# Designing an antibody Fv against a bacterial HTH cro/C1-type domain-containing protein

Target sequence: MVKNIKFDDDLKARLEDPEFKADFDRESNKLEAAIVISQARESAGLTQRDLAAKAGVPQSTVARIERGDNTSFETLGKIATALGKRIKLSLV

Starting Fv, numbered sequentially along each chain: VH: EVQLVQSGAEVKKPGESLKISCKGSGYTFTDYSIGWVRQMPGKGLEWMGIIYIDDSDIRYSPSFQGQVTISADKSISTAYLQWSSLKASDTAMYYCAREHDDGDALAFWGQGTLVTVSS VL: DIQMTQSPSSLSASVGDRVTITCRASQSVSSSLNWYQQKPGKAPKLLIYAASNLESGVPSRFSGSGSGTDFTLTISSLQPEDFATYYCQQHRSYPFTFGQGTKVEVK

Computed backbone of the complex, before any changes:
């Protein structure tokens, strides 16, 4: 008998593994930061170069962040300030 | 004016080492990455890897990991691609390129360095 | 690795034709898709970035569309200087793979 396993049910089972959950949360946080920064930049009508110049970071740093690569909290802070925003932290 | 000027054509024998260069000008070199692209004779474009100049973060395509070394010298605004031991299959055109101001595209390209490896 | 597959591999066209080239990614690249033109003996030239943005200095007869896995480059009215090979490239995840290319030839 072939069973279709829903993605959500498989994910829930995998999240019971602490190491898998840590990896999943880490990747999810990078993706959320990438999306938030990209949307805020585009809404402000800025190129990546424009945002990088305002934030005092390399353009390639903005490009990496928007691809979901690693970044520091200091760098995110510079970018938020350049966008006229402040970072709000919530642990869930 | 953004320019990437690559070192001249090379004719080499199998087993020899080689280091080719890509000099950037007209922009702040450390603000951008440099990517490397191979084109074998009569073939398409292959992404080899990228270096982020400011922090020397280097990413290789799995096909090129361990086959070449990407590096840069910030003091002379130059990126490098090098082989410790060339093979005949390394015969190709090699391009360096800089990323676009508003995206991940390769907007500025060097003129290419033709590397010929034959006995 | 994300594989990029272009269709067709080659085509023959006349000046004035509408030319359509497709690019399919093996998994979603969102809008992180670029198009390049290459003429023999020359470095590639960026045409379209982020799926649909026309690079500065590129004629408006070039346009890009698509998102996710399916992308299209369109030349609305082919000009003599447009006979070339065209490549797509994804810039979503390493390695930033190119399609195999589409050669546009004189009919």
């Amino acid at each position: 008998m072939v069973k279709n396993i829903k993605f959500d049910d498989d994910l829930k089972a995998r999240l019971e593994d602490p190491e898998f959950k840590a990896d999943f949360d880490r990747e999810s946080n990078k993706l959320e930061a990438a999306i938030v920064i990209s949307q805020a930049r585009e809404s402000a009508g800025l190129t990546q170069r424009d945002l990088a110049a305002k934030a005092g970071v390399p353009q390639s740093t903005v490009a990496r962040i928007e691809r979901g690569d690693n970044t520091s909290f200091e760098t995110l802070g510079k970018i938020a300030t350049a966008l006229g925003k402040r970072i709000k932290l919530s642990l869930v | 004016e953004v320019q990437l000027v690559q070192s001249g054509a090379e004719v080499k024998k199998p087993g020899e080492s080689l280091k080719i260069s890509c000099k950037g000008s007209g922009y702040t070199f450390t603000d951008y990455s440099i990517g490397w692209v191979r084109q074998m004779p009569g073939k398409g474009l292959e992404w080899m890897g990228i270096i982020y100049i400011d922090d020397s973060d280097i990413r290789y395509s799995p096909s090129f990991q361990g086959q070449v070394t990407i590096s840069a010298d910030k003091s002379i605004s130059t990126a490098y691609l090098q082989w410790s031991s060339l093979k005949a299959s390394d015969t190709a055109m090699y391009y360096c390129a800089r990323e676009h101001d508003d995206g991940d595209a390769l907007a500025f390209w060097g003129q290419g360095t033709l590397v010929t490896v034959s006995s | 690795d994300i594989q990029m597959t272009q269709s067709p591999s080659s085509l023959s066209a006349s000046v004035g034709d509408r030319v359509t080239i497709t690019c399919r990614a093996s998994q979603s690249v969102s809008s992180s898709l670029n198009w390049y033109q290459q003429k023999p003996g020359k470095a590639p030239k960026l045409l379209i970035y982020a799926a649909s943005n026309l690079e500065s200095g590129v004629p408006s007869r070039f346009s890009g569309s698509g998102s996710g896995t399916d992308f299209t480059l369109t030349i609305s009215s082919l000009q003599p200087e447009d006979f070339a090979t065209y490549y797509c490239q994804q810039h979503r995840s390493y390695p930033f793979t190119f399609g195999q290319g589409t050669k546009v030839e004189v009919k």

Every structure and outcome here is a model's prediction, plausible but unverified by experiment.

## CDR-H2, CDR-H1 and the light-chain loops

Problem: Is it correct that heavy-chain Y52V/D54W is predicted to outperform the starting design?

Solution: Incorrect; it falls far short, and we keep the start. In CDR-H2, Y52 packs against target S60 and R64 and hydrogen-bonds to R67, while D54 rests on P58 and salt-bridges R64. The variant has no reliable pose, perhaps because valine lacks tyrosine's reach or tryptophan brings bulk without charge.

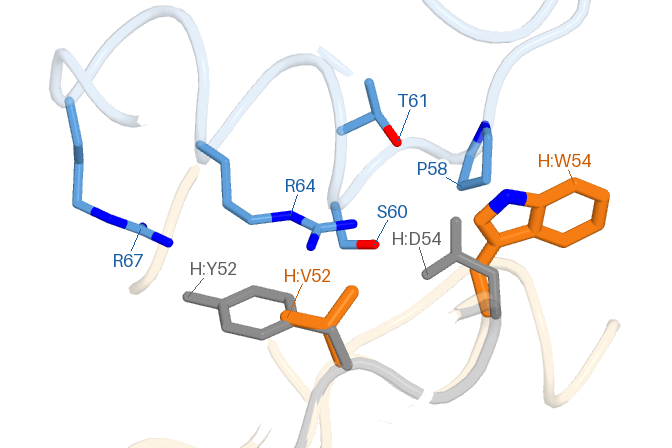
Heavy-chain Y52V/D54W overlaid on the earlier pose, with old side chains gray, new ones orange, and target residues including P58, S60, R64 and R67 blue. Each close-up shows one of several predicted models, with close polar atoms joined by dashes; the description keeps to bonds found in a majority of the models.

Problem: Is predicted binding impaired by light-chain N53K/H91D?

Solution: Not at all; it is enhanced, and both swaps carry forward. In CDR-L2, N53 has no stable contact, whereas K53 just reaches target E42. CDR-L3 position 91 grazes target R67 before and after. Both new charges complement their neighbours, so either may help. Meanwhile, light-chain Y94 gains a hydrogen bond to R67, and heavy-chain E99 trades its R67 salt bridge for packing against target S60.

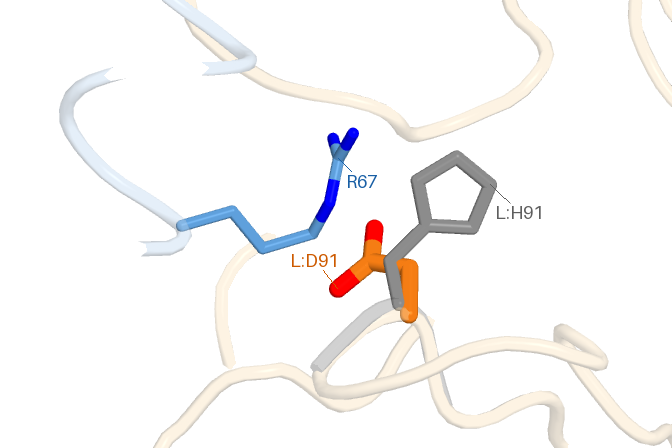
Light-chain H91D beside target R67.

Problem: What happens to modelled binding with heavy-chain D31Y and light-chain R92A?

Solution: It gets much weaker, so both are dropped. D31, in CDR-H1, lies against target P58 and forms backbone-to-backbone hydrogen bonds with Q59 and S60; R92 only brushes target L31 and R67. No dependable pose emerges. A bulky ring might disturb that close backbone fit, but we cannot separate the swaps.

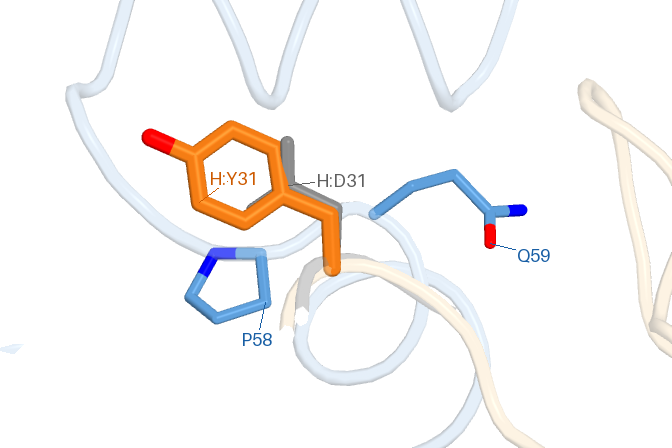
Heavy-chain D31Y beside target P58 and Q59.

## CDR-H3 and its neighbours

Problem: Is heavy-chain D104E predicted to be affinity-enhancing, affinity-reducing or affinity-neutral?

Solution: Affinity-enhancing, and it joins the best design so far. D104, in CDR-H3, already salt-bridges target R67. Glutamate keeps that bridge and also packs against target A63. Its extra methylene probably supplies a little nonpolar contact while preserving the charge.

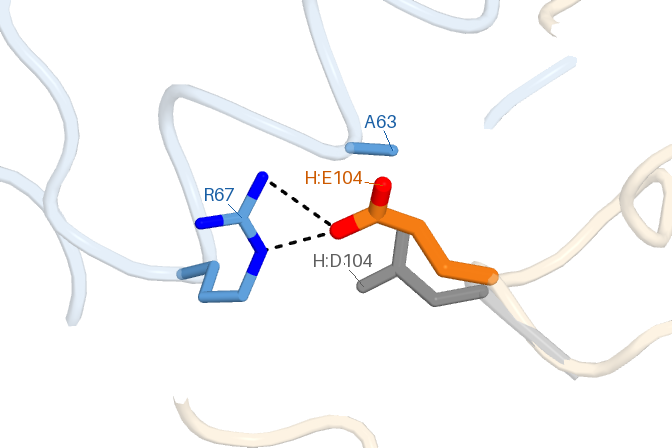
Heavy-chain D104E with target A63 and R67.

Problem: True or false: heavy-chain I53P strengthens predicted binding.

Solution: False; it is essentially unchanged, and I53 stays. Neither residue holds a steady target contact from this CDR-H2 position. Nearby, heavy-chain R59 gains a salt bridge with target D69, while heavy-chain D57 comes close to that same negative charge. Attraction and repulsion may cancel.

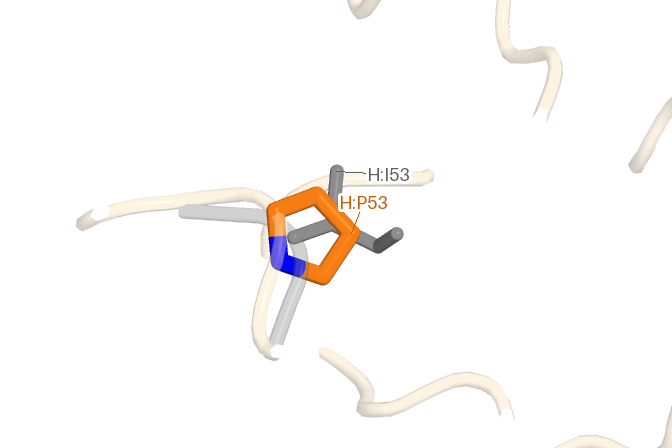
Heavy-chain I53P, with no target residue close enough to draw.

Problem: Say we engineer in heavy-chain D57V/E99G/G103S. Should we expect gain, loss or no real change?

Solution: A predicted gain, and all three carry forward. V57 gives up aspartate's salt bridge with target R64 for a glancing contact, and G99 loses glutamate's packing on Q59 and S60. S103 keeps the backbone hydrogen bond to target Q48 and adds one to Q59, while heavy-chain D101 loses its own to Q59. CDR-H3 may be settling differently, though no single swap can claim the credit.

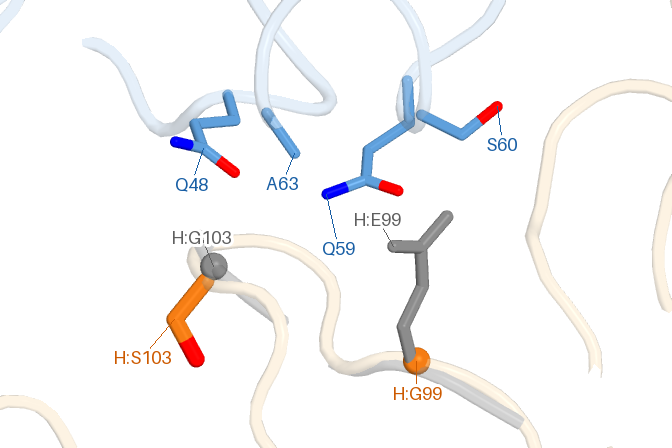
Heavy-chain G103S/E99G with target Q48, Q59, S60 and A63.

## Around target R64 and R67

Problem: Is it correct that heavy-chain I53P with light-chain D91T outperforms the best design so far in the model?

Solution: Correct, and both are kept. P53 still makes no lasting contact, and T91 grazes target R67 as aspartate does, so the contacts do not explain the gain. Proline's neutral showing in an earlier step hints at threonine, but the background has since changed.

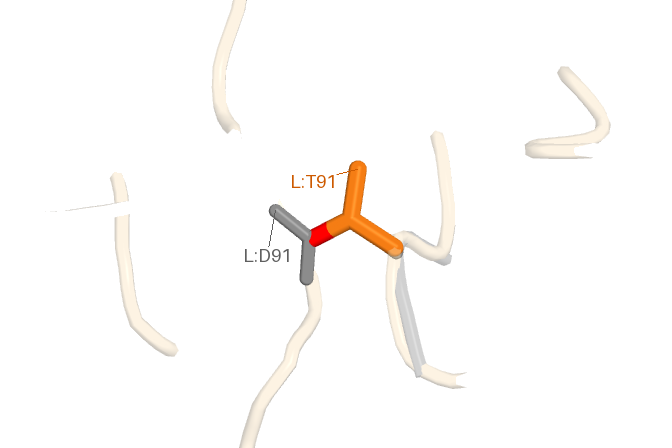
Light-chain D91T, with no target residue near enough to show.

Problem: Does heavy-chain D54S/V57K/S103N impair predicted binding?

Solution: Yes, severely, and we discard it. Beforehand, D54 packs against target P58, V57 skims R64, and S103 makes backbone hydrogen bonds to Q48 and Q59. Afterwards, the model cannot place the antibody confidently. Lysine may repel R64, or asparagine may crowd the CDR-H3 backbone contacts.

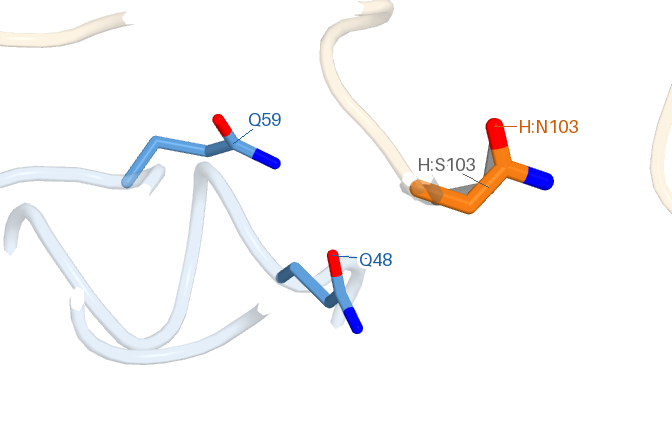
Heavy-chain S103N beside target Q48 and Q59.

Problem: What happens to computed binding if we go with heavy-chain V57L and light-chain Y94R?

Solution: It gets weaker, so neither stays. Leucine, like valine, hardly meets target R64. In CDR-L3, Y94 both packs against target R67 and hydrogen-bonds to it. R94 instead salt-bridges target D69 while bringing positive charge close to R67, plausibly a poor trade.

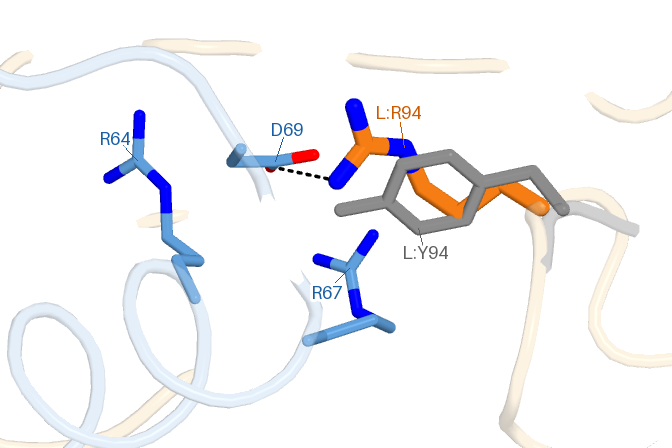
Light-chain Y94R among target R64, R67 and D69.

## The surface from target R41 to R64

Problem: Categorise heavy-chain Y32R/D55G by its predicted effect: affinity-enhancing, affinity-reducing or affinity-neutral.

Solution: Strongly affinity-reducing, and it is set aside. Y32, in CDR-H1, packs against target Q59, and D55 salt-bridges R64. The variant finds no convincing pose. Adding a positive charge while removing a negative one probably suits this arginine-rich surface badly.

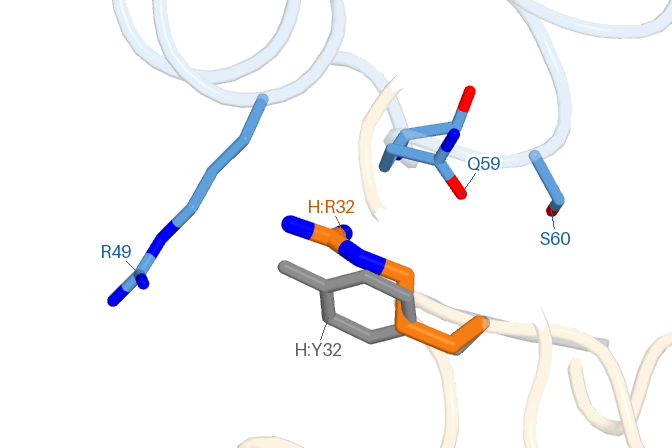
Heavy-chain Y32R overlaid on the earlier pose, near target R49, Q59 and S60.

Problem: True or false: heavy-chain Y32E with light-chain Y94H is expected to strengthen binding.

Solution: False; predicted binding weakens, and both tyrosines stay. E32 still packs against target Q59, but H94 merely brushes R67, losing tyrosine's packing and hydrogen bond. Heavy-chain D31 gains a backbone hydrogen bond to target S60, while heavy-chain S103 loses its bond to Q59. The looser hold on R67 is a plausible cause, though it is not isolated.

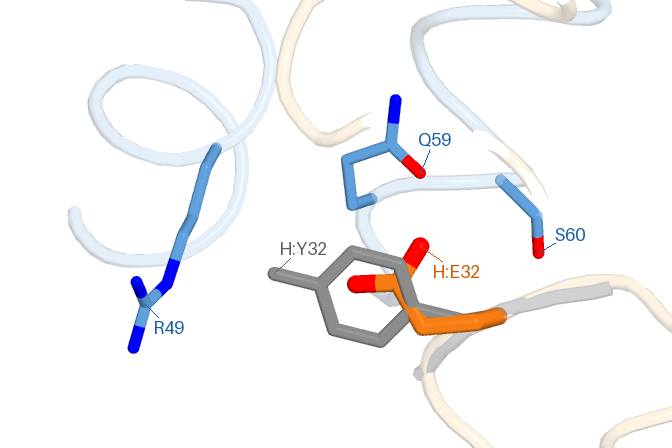
Heavy-chain Y32E near target R49, Q59 and S60.

Problem: Say we introduce heavy-chain D102G. Gain, loss or no real change in modelled binding?

Solution: A large loss, so D102 remains. This CDR-H3 aspartate salt-bridges target R41, packs against T47 and hydrogen-bonds to the backbone of Q48. Glycine has no side chain for these jobs and may also loosen the loop. This swap alone leaves no trustworthy pose, suggesting that D102 is an anchor.

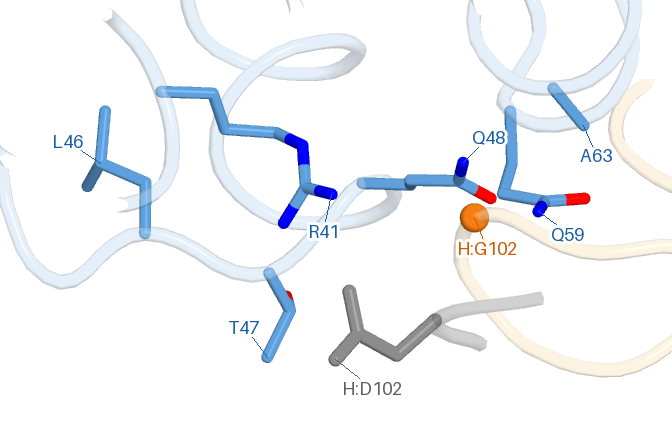
Heavy-chain D102G overlaid on the earlier pose, with target residues including R41, T47 and Q48.

Problem: Is it correct that heavy-chain D31V/Y52H/D101S is predicted to beat the best design so far?

Solution: Incorrect; it does far worse and is dropped. D31 meets target P58, Q59 and S60, and Y52 packs against S60 and R64. D101 holds target R49 through packing, a salt bridge and backbone pairing. With all three heavy-chain loops altered, the pose becomes uncertain. Serine cannot replace that salt bridge, but any of the swaps could be responsible.

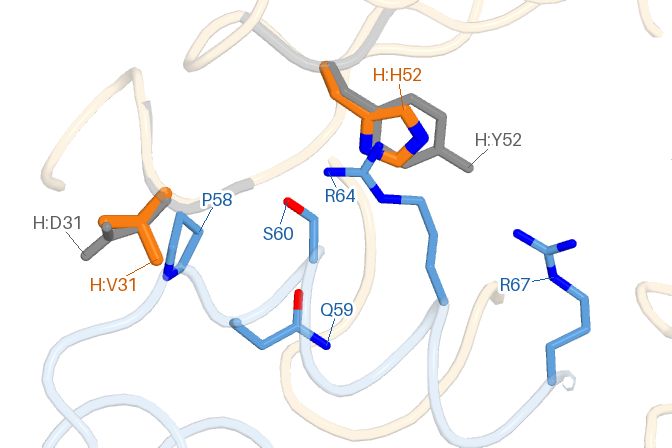
Heavy-chain D31V/Y52H overlaid on the earlier pose, with target P58, Q59, S60, R64 and R67.

## CDR-L3 and CDR-H2

Problem: Is computed binding impaired by heavy-chain D55L with light-chain T91F/Y94F?

Solution: Yes, greatly, and none is kept. L55 only grazes target R64, where aspartate forms a salt bridge. F94 still packs against target R67 but lacks the hydroxyl for tyrosine's hydrogen bond, and F91 touches R67 as lightly as threonine does. Nonpolar side chains seem to leave these arginines short of polar partners.

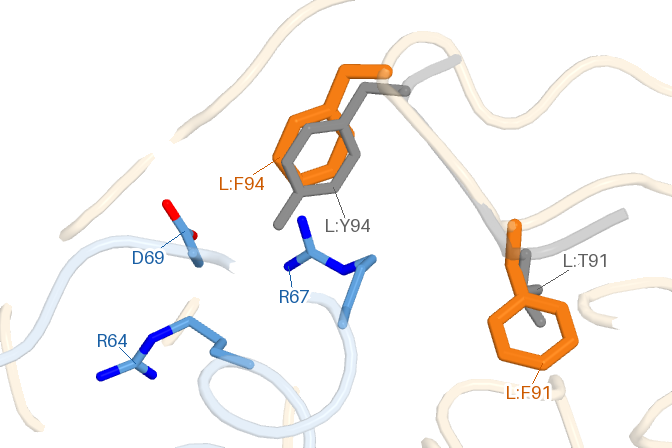
Light-chain Y94F/T91F with target R64, R67 and D69.

Problem: What does light-chain S93D do to predicted binding?

Solution: Nothing really; it is roughly unchanged, and S93 stays. Both residues make only marginal contact with target R67. An opposite charge apparently adds little unless it is placed to form a salt bridge.

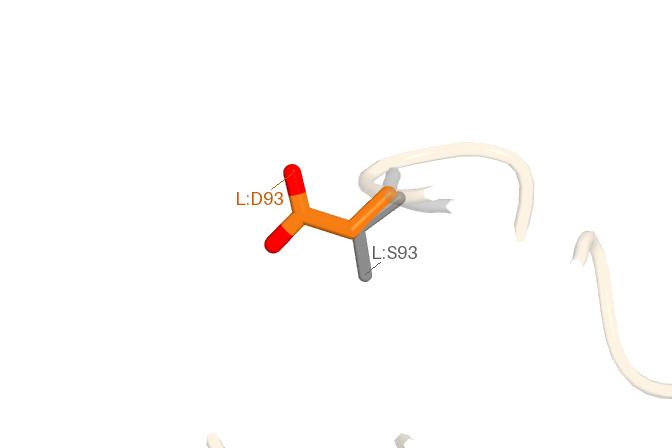
Light-chain S93D, with no target residue within drawing range.

Problem: Is heavy-chain D55E/V57D with light-chain T91D affinity-enhancing, affinity-reducing or affinity-neutral in the model?

Solution: Affinity-reducing, so we leave it. E55 keeps the salt bridge to target R64, D57 restores another, and D91 still only skims R67. However, heavy-chain R59 now lies near target R64, and that repulsion may offset the added bridge. Positions 57 and 91 also return to the aspartates they shed in earlier improvements.

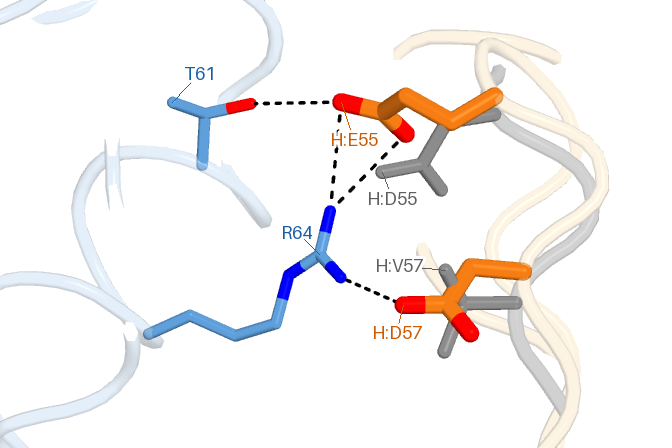
Heavy-chain D55E/V57D beside target T61 and R64.

## The whole interface

The best design overall carries heavy-chain I53P/D57V/E99G/G103S/D104E and light-chain N53K/H91T. It is predicted to bind far better than the start, with a confidently modelled interface.

Final sequence: VH: EVQLVQSGAEVKKPGESLKISCKGSGYTFTDYSIGWVRQMPGKGLEWMGIIYPDDSVIRYSPSFQGQVTISADKSISTAYLQWSSLKASDTAMYYCARGHDDSEALAFWGQGTLVTVSS VL: DIQMTQSPSSLSASVGDRVTITCRASQSVSSSLNWYQQKPGKAPKLLIYAASKLESGVPSRFSGSGSGTDFTLTISSLQPEDFATYYCQQTRSYPFTFGQGTKVEVK

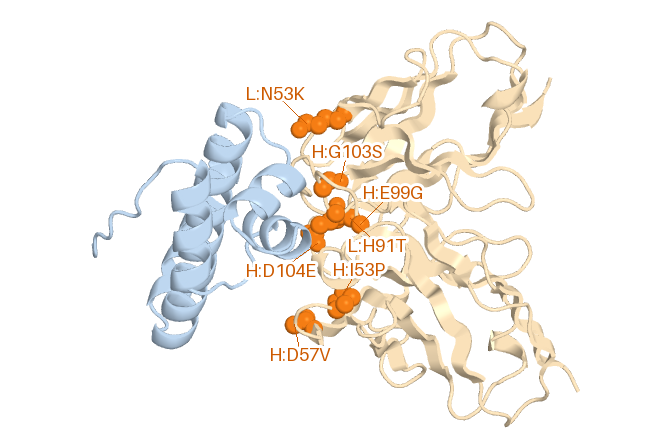
The final complex, with the target pale blue, the binder pale orange and side chains that differ from the start as orange spheres.

The predictions favor precisely placed acids against this target's arginines: heavy-chain D102 for R41, D101 for R49, D55 for R64 and the longer E104 for R67. Single swaps support D102 and E104 directly; the case for the other two rests on contacts and combined swaps. Light-chain K53 supplies the reverse pairing, ending in a salt bridge with target E42.

Aromatic rings provide packing: heavy-chain Y32 on target Q59, heavy-chain Y52 on S60 and R64, and light-chain Y94 and F96 on R67, where Y94 also hydrogen-bonds. Heavy-chain D31 and D54 lie against target P58. Backbone hydrogen bonds from heavy-chain D31, H100 and S103 converge on target Q59, and light-chain R92 bonds to the backbone of R67.

At the margins, the predictions favor modest, uncharged residues such as heavy-chain V57 and light-chain T91. They argue against stripping the anchoring acids, replacing the contact tyrosines or bringing positive charge toward the target's arginines. Nor do they reward extra acids for their own sake: placement appears to matter more than number.